# Side-chain swaps in a minibinder against a bacterial DUF1858 protein

The target is a bacterial DUF1858 domain-containing protein: MNTTKKLVTKDSVIGDVIRENPGAKDVIQKYFGGGCFTCPGINMESISFGSMMHNLDPEKIVREINELAD

The starting design is a 92-residue minibinder: SLLLAQAREKARLMREFMKRVSEKQYKSDNVRVDVEMTRVGETEVEFLIVVTGLKPQPDPKINATRIKFLARWRLDGGKGSFMLFLLEARNQ

Structure prediction before any mutation:
Amino acid sequence: MNTTKKLVTKDSVIGDVIRENPGAKDVIQKYFGGGCFTCPGINMESISFGSMMHNLDPEKIVREINELAD
Amino acid sequence: SLLLAQAREKARLMREFMKRVSEKQYKSDNVRVDVEMTRVGETEVEFLIVVTGLKPQPDPKINATRIKFLARWRLDGGKGSFMLFLLEARNQ
């Protein structure tokens, strides 16, 4: 059986990532802190952009999310 | 100060990013992003961000002509965080 999983990338929109990947919200909140995005904000903001705004490496965050619940 | 220097850098990055993303999502060549620093605190800076020139799309999630956000850059104990909050989304 060939299981296809859509990989999250640094250009993935945070809102989509949270909806599509169980546990991703916790990873994102761990790295971005207690900040809270409104629904329009999380539907516009990529992981790469959020990482840049927090002085973080987006590849580390993307890797952690893609390793969740495989 | 370091707070203000980083706040200005984040404002520039946010302006460039929002313009590019909004032009793609709203299929508009005329997107304008205005960022105004509205409050400077000891560890935090607030911005008003106004995105205009949007072309509403059939998708209800991208059905606006103008959007306003409140943004905050906080630099506390060497840890930086950027927060974005929707204030207003206006459609035609």

The site on the target is mostly helical. Val13, Pro40, Met44, Phe49, Met52 and Met53 offer nonpolar surface, while Asp16, Asn43, Glu45, Ser46, His54 and Asn55 offer polar groups. Every structure and binding outcome described here comes from computational prediction, not from measurement.

Each candidate is made from the reference, the best design so far, and compared with it. The first reference is the starting design, which cannot be placed on the target with confidence.

## The binder's first helix and fourth strand

Would S81L+F82M make a stronger or a weaker binder? A weaker one, by prediction. On the binder's fourth strand, a small polar serine becomes leucine and an aromatic ring becomes a flexible methionine. Neither design has a reliable pose, so contacts cannot explain the drop, and the reference stays.

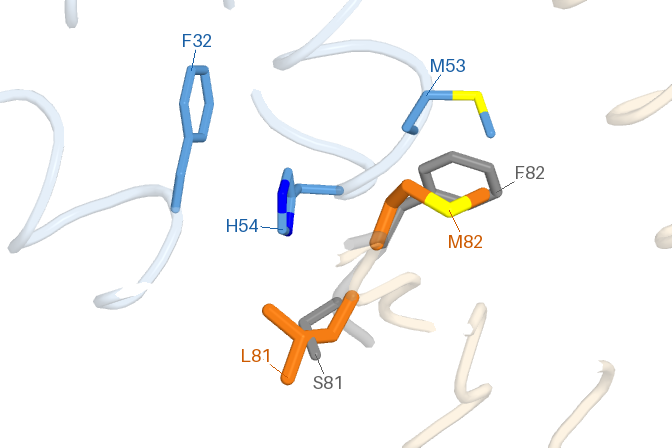
Binder swaps S81L+F82M are shown with target Phe32, Met53 and His54, with old side chains in gray, new ones in orange and target residues in blue. In every panel, a dashed line is a polar contact in that particular model; the discussion ignores those that don't recur across predictions.

Would K10T+Q25V be a gain or a loss for binding? A predicted loss. Both swaps put beta-branched residues into the binder's first helix, and one removes a positive charge. Such residues generally suit helices less well, but with no dependable pose the cause remains open.

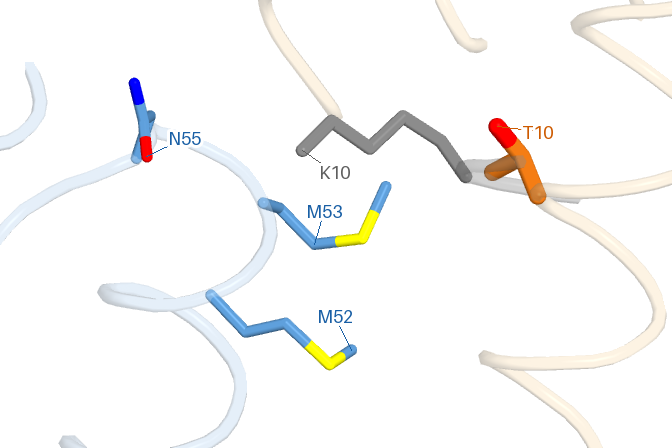
The binder's K10T swap appears with target Met52, Met53 and Asn55.

Is it true that K10Q leaves binding unaffected? No, binding is expected to drop. The placement is again uncertain, but this swap stands alone. Glutamine is polar and comfortable in a helix, which suggests that the charge or reach of binder Lys10 matters.

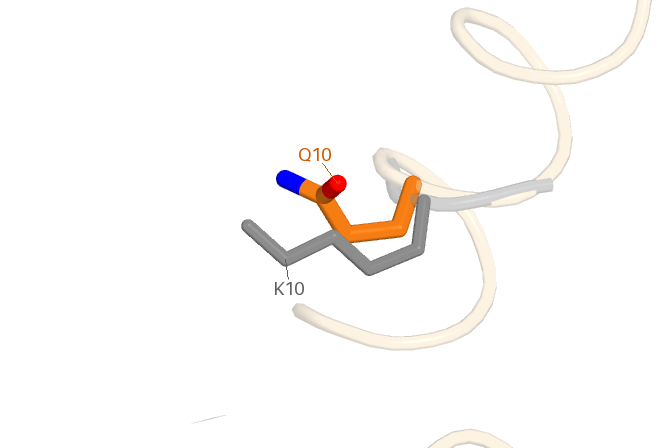
K10Q is shown with the old binder laid onto the new pose, and no target residue lies close enough to be drawn.

With L13M+F17Y, does the binder become less sticky? No, it is modelled as about equally sticky. Unlike the reference, this candidate has definable contacts along its first helix. Binder Met13 rests on target Met52, while binder Tyr17 lies against target Met44, Glu45 and Phe49 and hydrogen-bonds to the backbone of Met44 and Ser46. These plausible contacts bring no clear advantage, and the swaps are not kept.

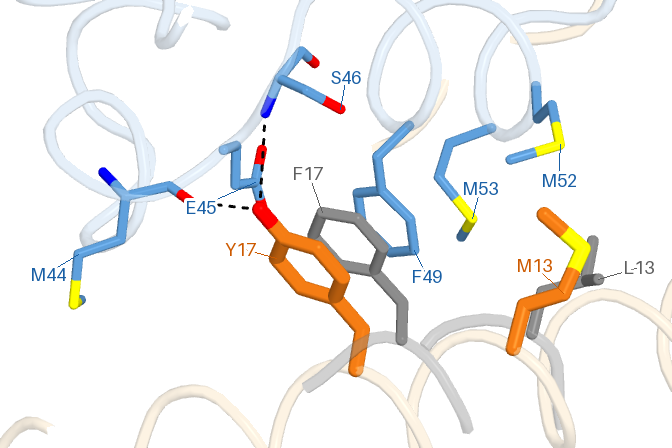
Binder swaps L13M+F17Y are drawn with target Met44, Glu45, Ser46, Phe49, Met52 and Met53.

True or false: with S81A+F82L, the binder no longer binds as well as the reference? True, it is predicted to bind less well. The fourth strand gives up a hydroxyl and an aromatic ring, with no trustworthy pose before or after. Loss of binder Phe82 is a possible cause shared with the first candidate, though Ser81 changes both times too.

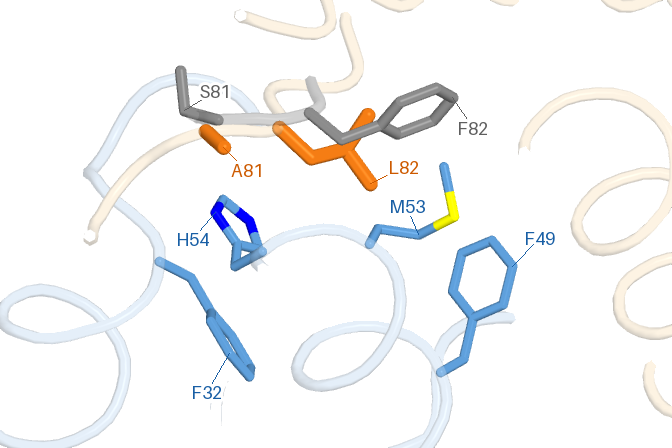
Binder swaps S81A+F82L appear with target Phe32, Phe49, Met53 and His54.

Is K10L+Q25N neutral for binding? No, it is computed to be detrimental. In the first helix, leucine keeps nonpolar bulk but lacks lysine's amine, and asparagine shortens glutamine's reach. No contacts can be assigned, although the result fits a preference for lysine at binder position 10.

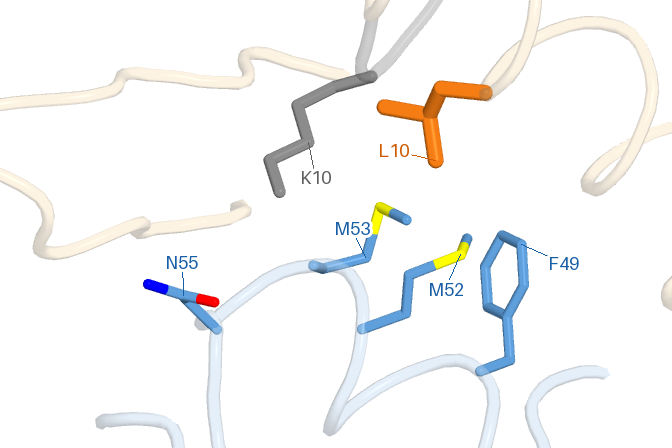
The binder's K10L swap is shown with target Phe49, Met52, Met53 and Asn55.

If Q25N+F82I is made, is the result a stronger or a weaker binder? Weaker, in the model. Isoleucine usually suits a strand, but it cannot reproduce the flat face of binder Phe82. The accompanying helix swap and the unsettled pose prevent blaming either change.

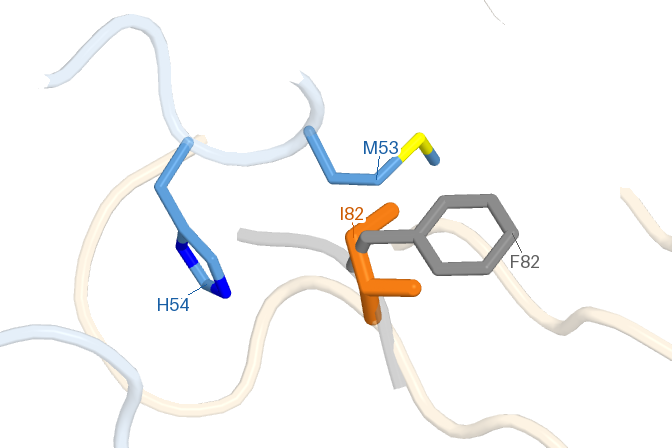
The binder's F82I swap is drawn with target Met53 and His54.

Is K10H a gain or a loss for binding? A computed loss, again without a reliable pose. Histidine is shorter than lysine and mostly uncharged at neutral pH. Threonine, glutamine, leucine and histidine all lack a long, positively charged side chain, which may be what this helix position needs. The starting design remains the reference.

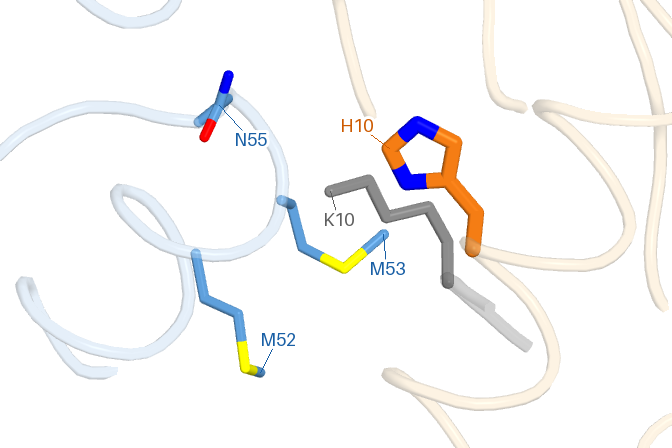
The binder's K10H swap appears with target Met52, Met53 and Asn55.

Does F17H+M83R leave binding unaffected? No, predicted binding rises. Where the reference has no settled placement, this candidate sets His17 of its first helix against target Phe49 and Met52, while Arg83 on its fourth strand only grazes target Gly35. Histidine offers a ring for packing that is smaller and more polar than phenylalanine's, but neither swap can be credited alone. Both carry forward in the new reference.

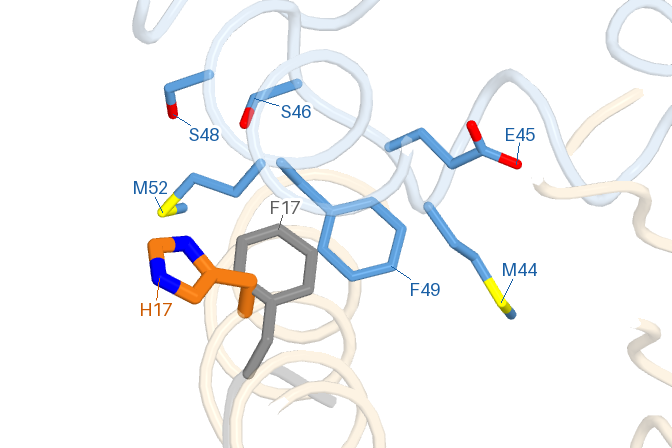
The binder's F17H swap is shown with target Met44, Glu45, Ser46, Ser48, Phe49 and Met52.

## Around the target's Met44

With S22A, does the binder become less sticky? No, it is predicted to become stickier. Binder residue 22, in the first helix, lies against target Met44 before and after. Alanine favors a helix and brings no hydroxyl to this greasy contact, which may explain the benefit.

Nearby, binder Gln25 gains hydrogen bonds to target Asp16 and Asn43, while a backbone hydrogen bond between binder Gly80 and target His54 disappears. This candidate becomes the reference.

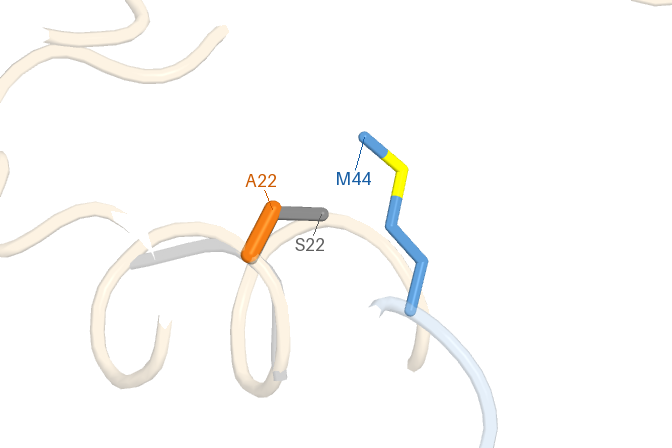
The binder's S22A swap is drawn with target Met44.

True or false: L54K+S81F binds less well than the reference? True, according to the prediction. Binder Leu54 reaches from a loop to target Met44, whereas lysine finds no steady partner. On the fourth strand, Phe81 merely brushes target Met53 and His54, as serine does.

The pose shifts, adding hydrogen bonds but separating binder His17, Met18 and Val21 from target Met52, Phe49 and Val13, respectively. The lost nonpolar packing seems to outweigh the new bonds, and the swaps are dropped.

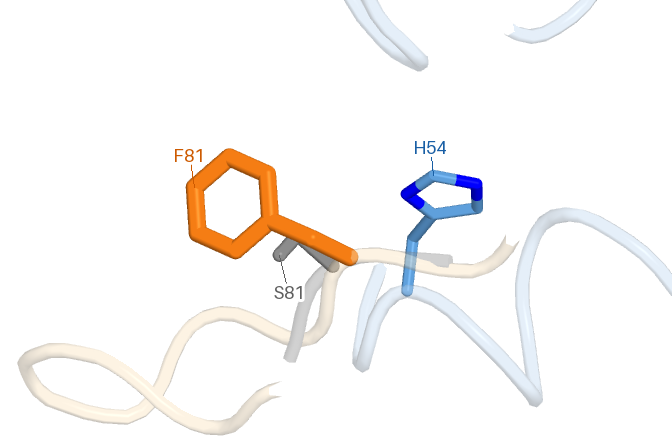
The binder's S81F swap appears with target His54.

Is L13F+F69S a neutral change for binding? No, it is modelled as detrimental. Binder Phe69, on the third strand, covers target Pro40, Gly41 and Met44, and the much smaller serine keeps no lasting contact. In the helix, binder residue 13 trades target Met53 for Phe49 while staying on Met52.

Binder Glu9 and Lys10 gain contact with target Met52, but binder His17, Met18 and Val21 each lose some packing. Removing the ring at 69 is a plausible cause, though it is not isolated. The reference stands.

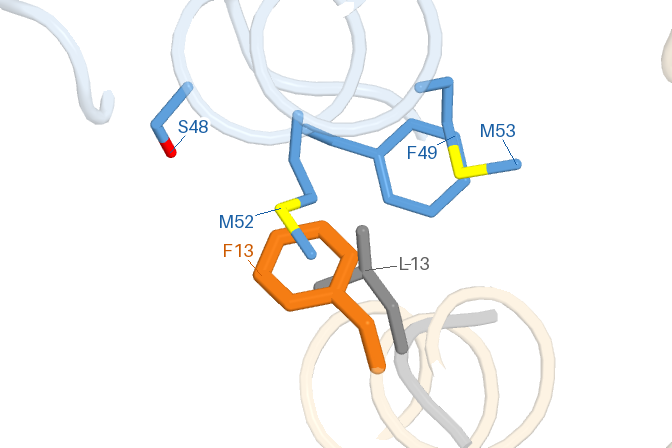
The binder's L13F swap is shown with target Ser48, Phe49, Met52 and Met53.

Would V21L+D29E give a stronger or a weaker binder? Neither; predicted binding is comparable. In the first helix, binder Val21 touches target Val13 and Met44, while the longer leucine meets Met44, Glu45 and Ser46. Binder loop residue 29 has no steady contact in either form. The backbone bond from binder Gly80 to target His54 returns, perhaps offsetting interactions lost at target Asn43. Neither swap is kept.

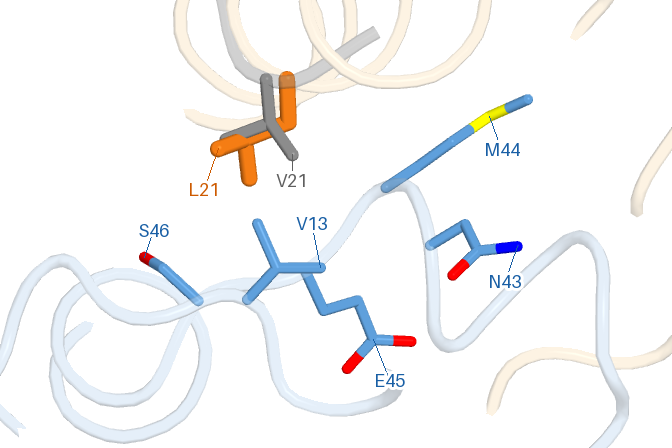
The binder's V21L swap is drawn with target Val13, Asn43, Met44, Glu45 and Ser46.

## The target's stretch from Phe49 to Asn55

Would L13I+G80A be a gain or a loss for binding? A predicted gain. Binder Ile13 keeps leucine's contacts with target Met52 and Met53 and adds Phe49. On the fourth strand, where Gly80 only skims target His54, Ala80 settles against His54 and Asn55. Elsewhere, binder Val21 picks up target Glu45, and binder Val51 leaves target Met44.

A differently branched side chain and an added methyl group may both improve the fit, but their shares cannot be separated. The pair enters the reference.

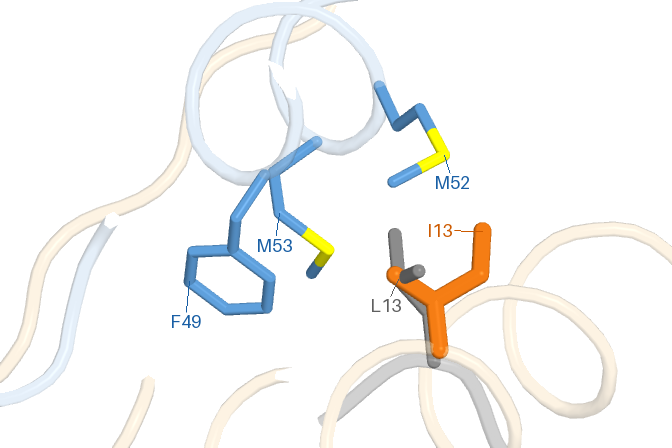
The binder's L13I swap appears with target Phe49, Met52 and Met53.

Is it true that A5R+M14I leaves binding unaffected? No, computed binding drops. Both swaps lie in the first helix, where residue 5 has no steady target contact either way and residue 14 meets target Phe49 and Met53 either way.

Binder His17, Met18 and Val21 lose packing, even as hydrogen bonds form to the target backbone at Asn43 and Met44. Stiff, branched isoleucine may seat the helix less well than flexible methionine, although an effect of the arginine cannot be excluded. The reference is unchanged.

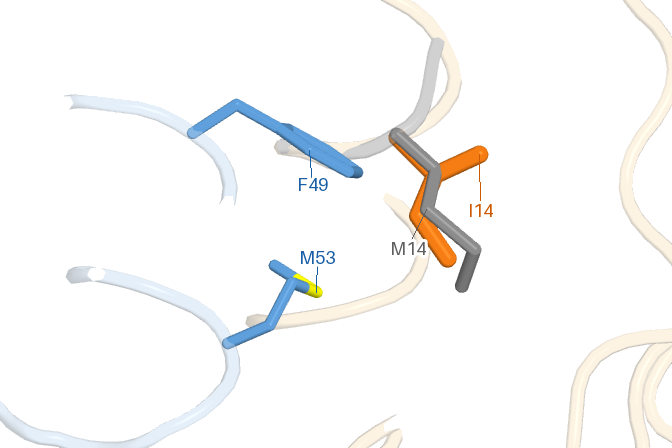
The binder's M14I swap is shown with target Phe49 and Met53.

## Along the first helix, from target Val13 to Met52

With V21G+Q25A, does the binder become less sticky? No, it is expected to be about as sticky. In the reference, binder Val21 touches target Val13, Met44 and Glu45, and binder Gln25 now rests on target Val13. Glycine and alanine make only glancing contact, with target Met44 and Asn43 respectively.

Binder Met18, Tyr26 and Leu54 also leave target Met44, while binder Ile62 gains target Pro40. The contacts do not explain why so much lost packing is tolerated. The swaps are not carried forward.

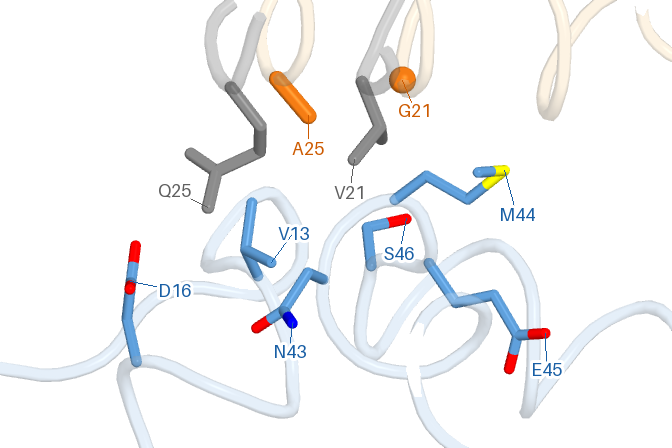
Binder swaps V21G+Q25A are drawn with target Val13, Asp16, Asn43, Met44, Glu45 and Ser46.

True or false: with H17F+R83M, the binder no longer binds as well as the reference? False; it is predicted to bind about as well. Either ring at binder position 17 lies against target Phe49 and Met52, and either side chain at 83 scarcely reaches target Gly35. This undoes the pair that improves the starting design, suggesting that the swaps adopted since can support the interface without it. The reference keeps His17 and Arg83.

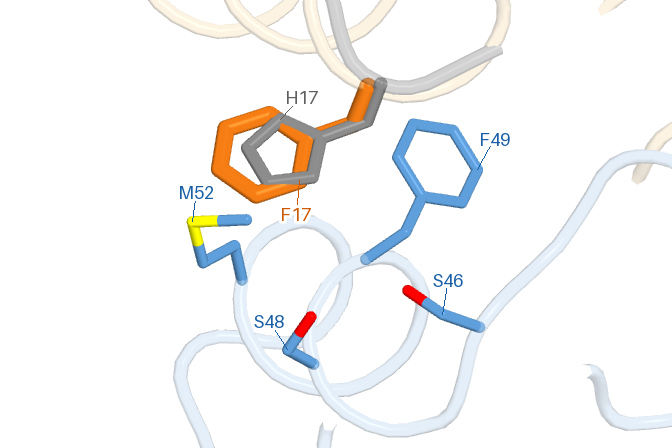
The binder's H17F swap appears with target Ser46, Ser48, Phe49 and Met52.

## The whole interface

The best design overall carries L13I+F17H+S22A+G80A+M83R. It has a confidently modelled interface and is predicted to be a far better binder than the starting design.

Its sequence is: SLLLAQAREKARIMREHMKRVAEKQYKSDNVRVDVEMTRVGETEVEFLIVVTGLKPQPDPKINATRIKFLARWRLDGGKASFRLFLLEARNQ

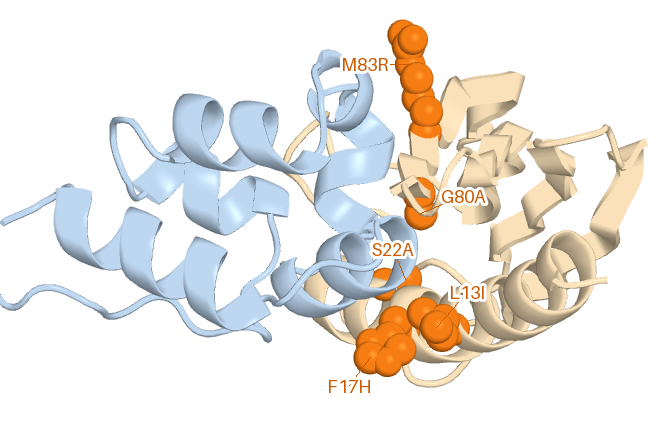
The whole final complex shows the target in pale blue and the binder in pale orange, with side chains that differ from the start as orange spheres.

What does this target want from a binder? The predictions favor a largely nonpolar helix face, supported by strands and loops. Binder Ile13, Met14 and His17 cover the patch formed by target Phe49, Met52 and Met53. Medium-sized hydrophobic side chains suit 13 and 14, and either histidine or phenylalanine serves at 17 in the final setting. From the strands, binder Trp73 and Phe82 add aromatic packing around target Met53, and the binder's small Ala80 fits against target His54 and Asn55.

Around target Met44, the models favor alanine over serine at binder position 22, alongside Met18, Tyr26, Leu54 and the ring of Phe69. They also favor lysine at binder position 10, which in the final complex lies along target Met53 and hydrogen-bonds to Asn55 and the backbone of Met52. Binder positions 21 and 25 appear more forgiving once the pose is established.

The predictions argue most directly against replacing binder Lys10. On the weaker evidence of paired swaps, they also discourage removing the rings at 69 or 82, putting a charge at 54, or introducing beta-branching at 14. Extra hydrogen bonds are no assurance of better predicted binding when the helix loses packing in exchange.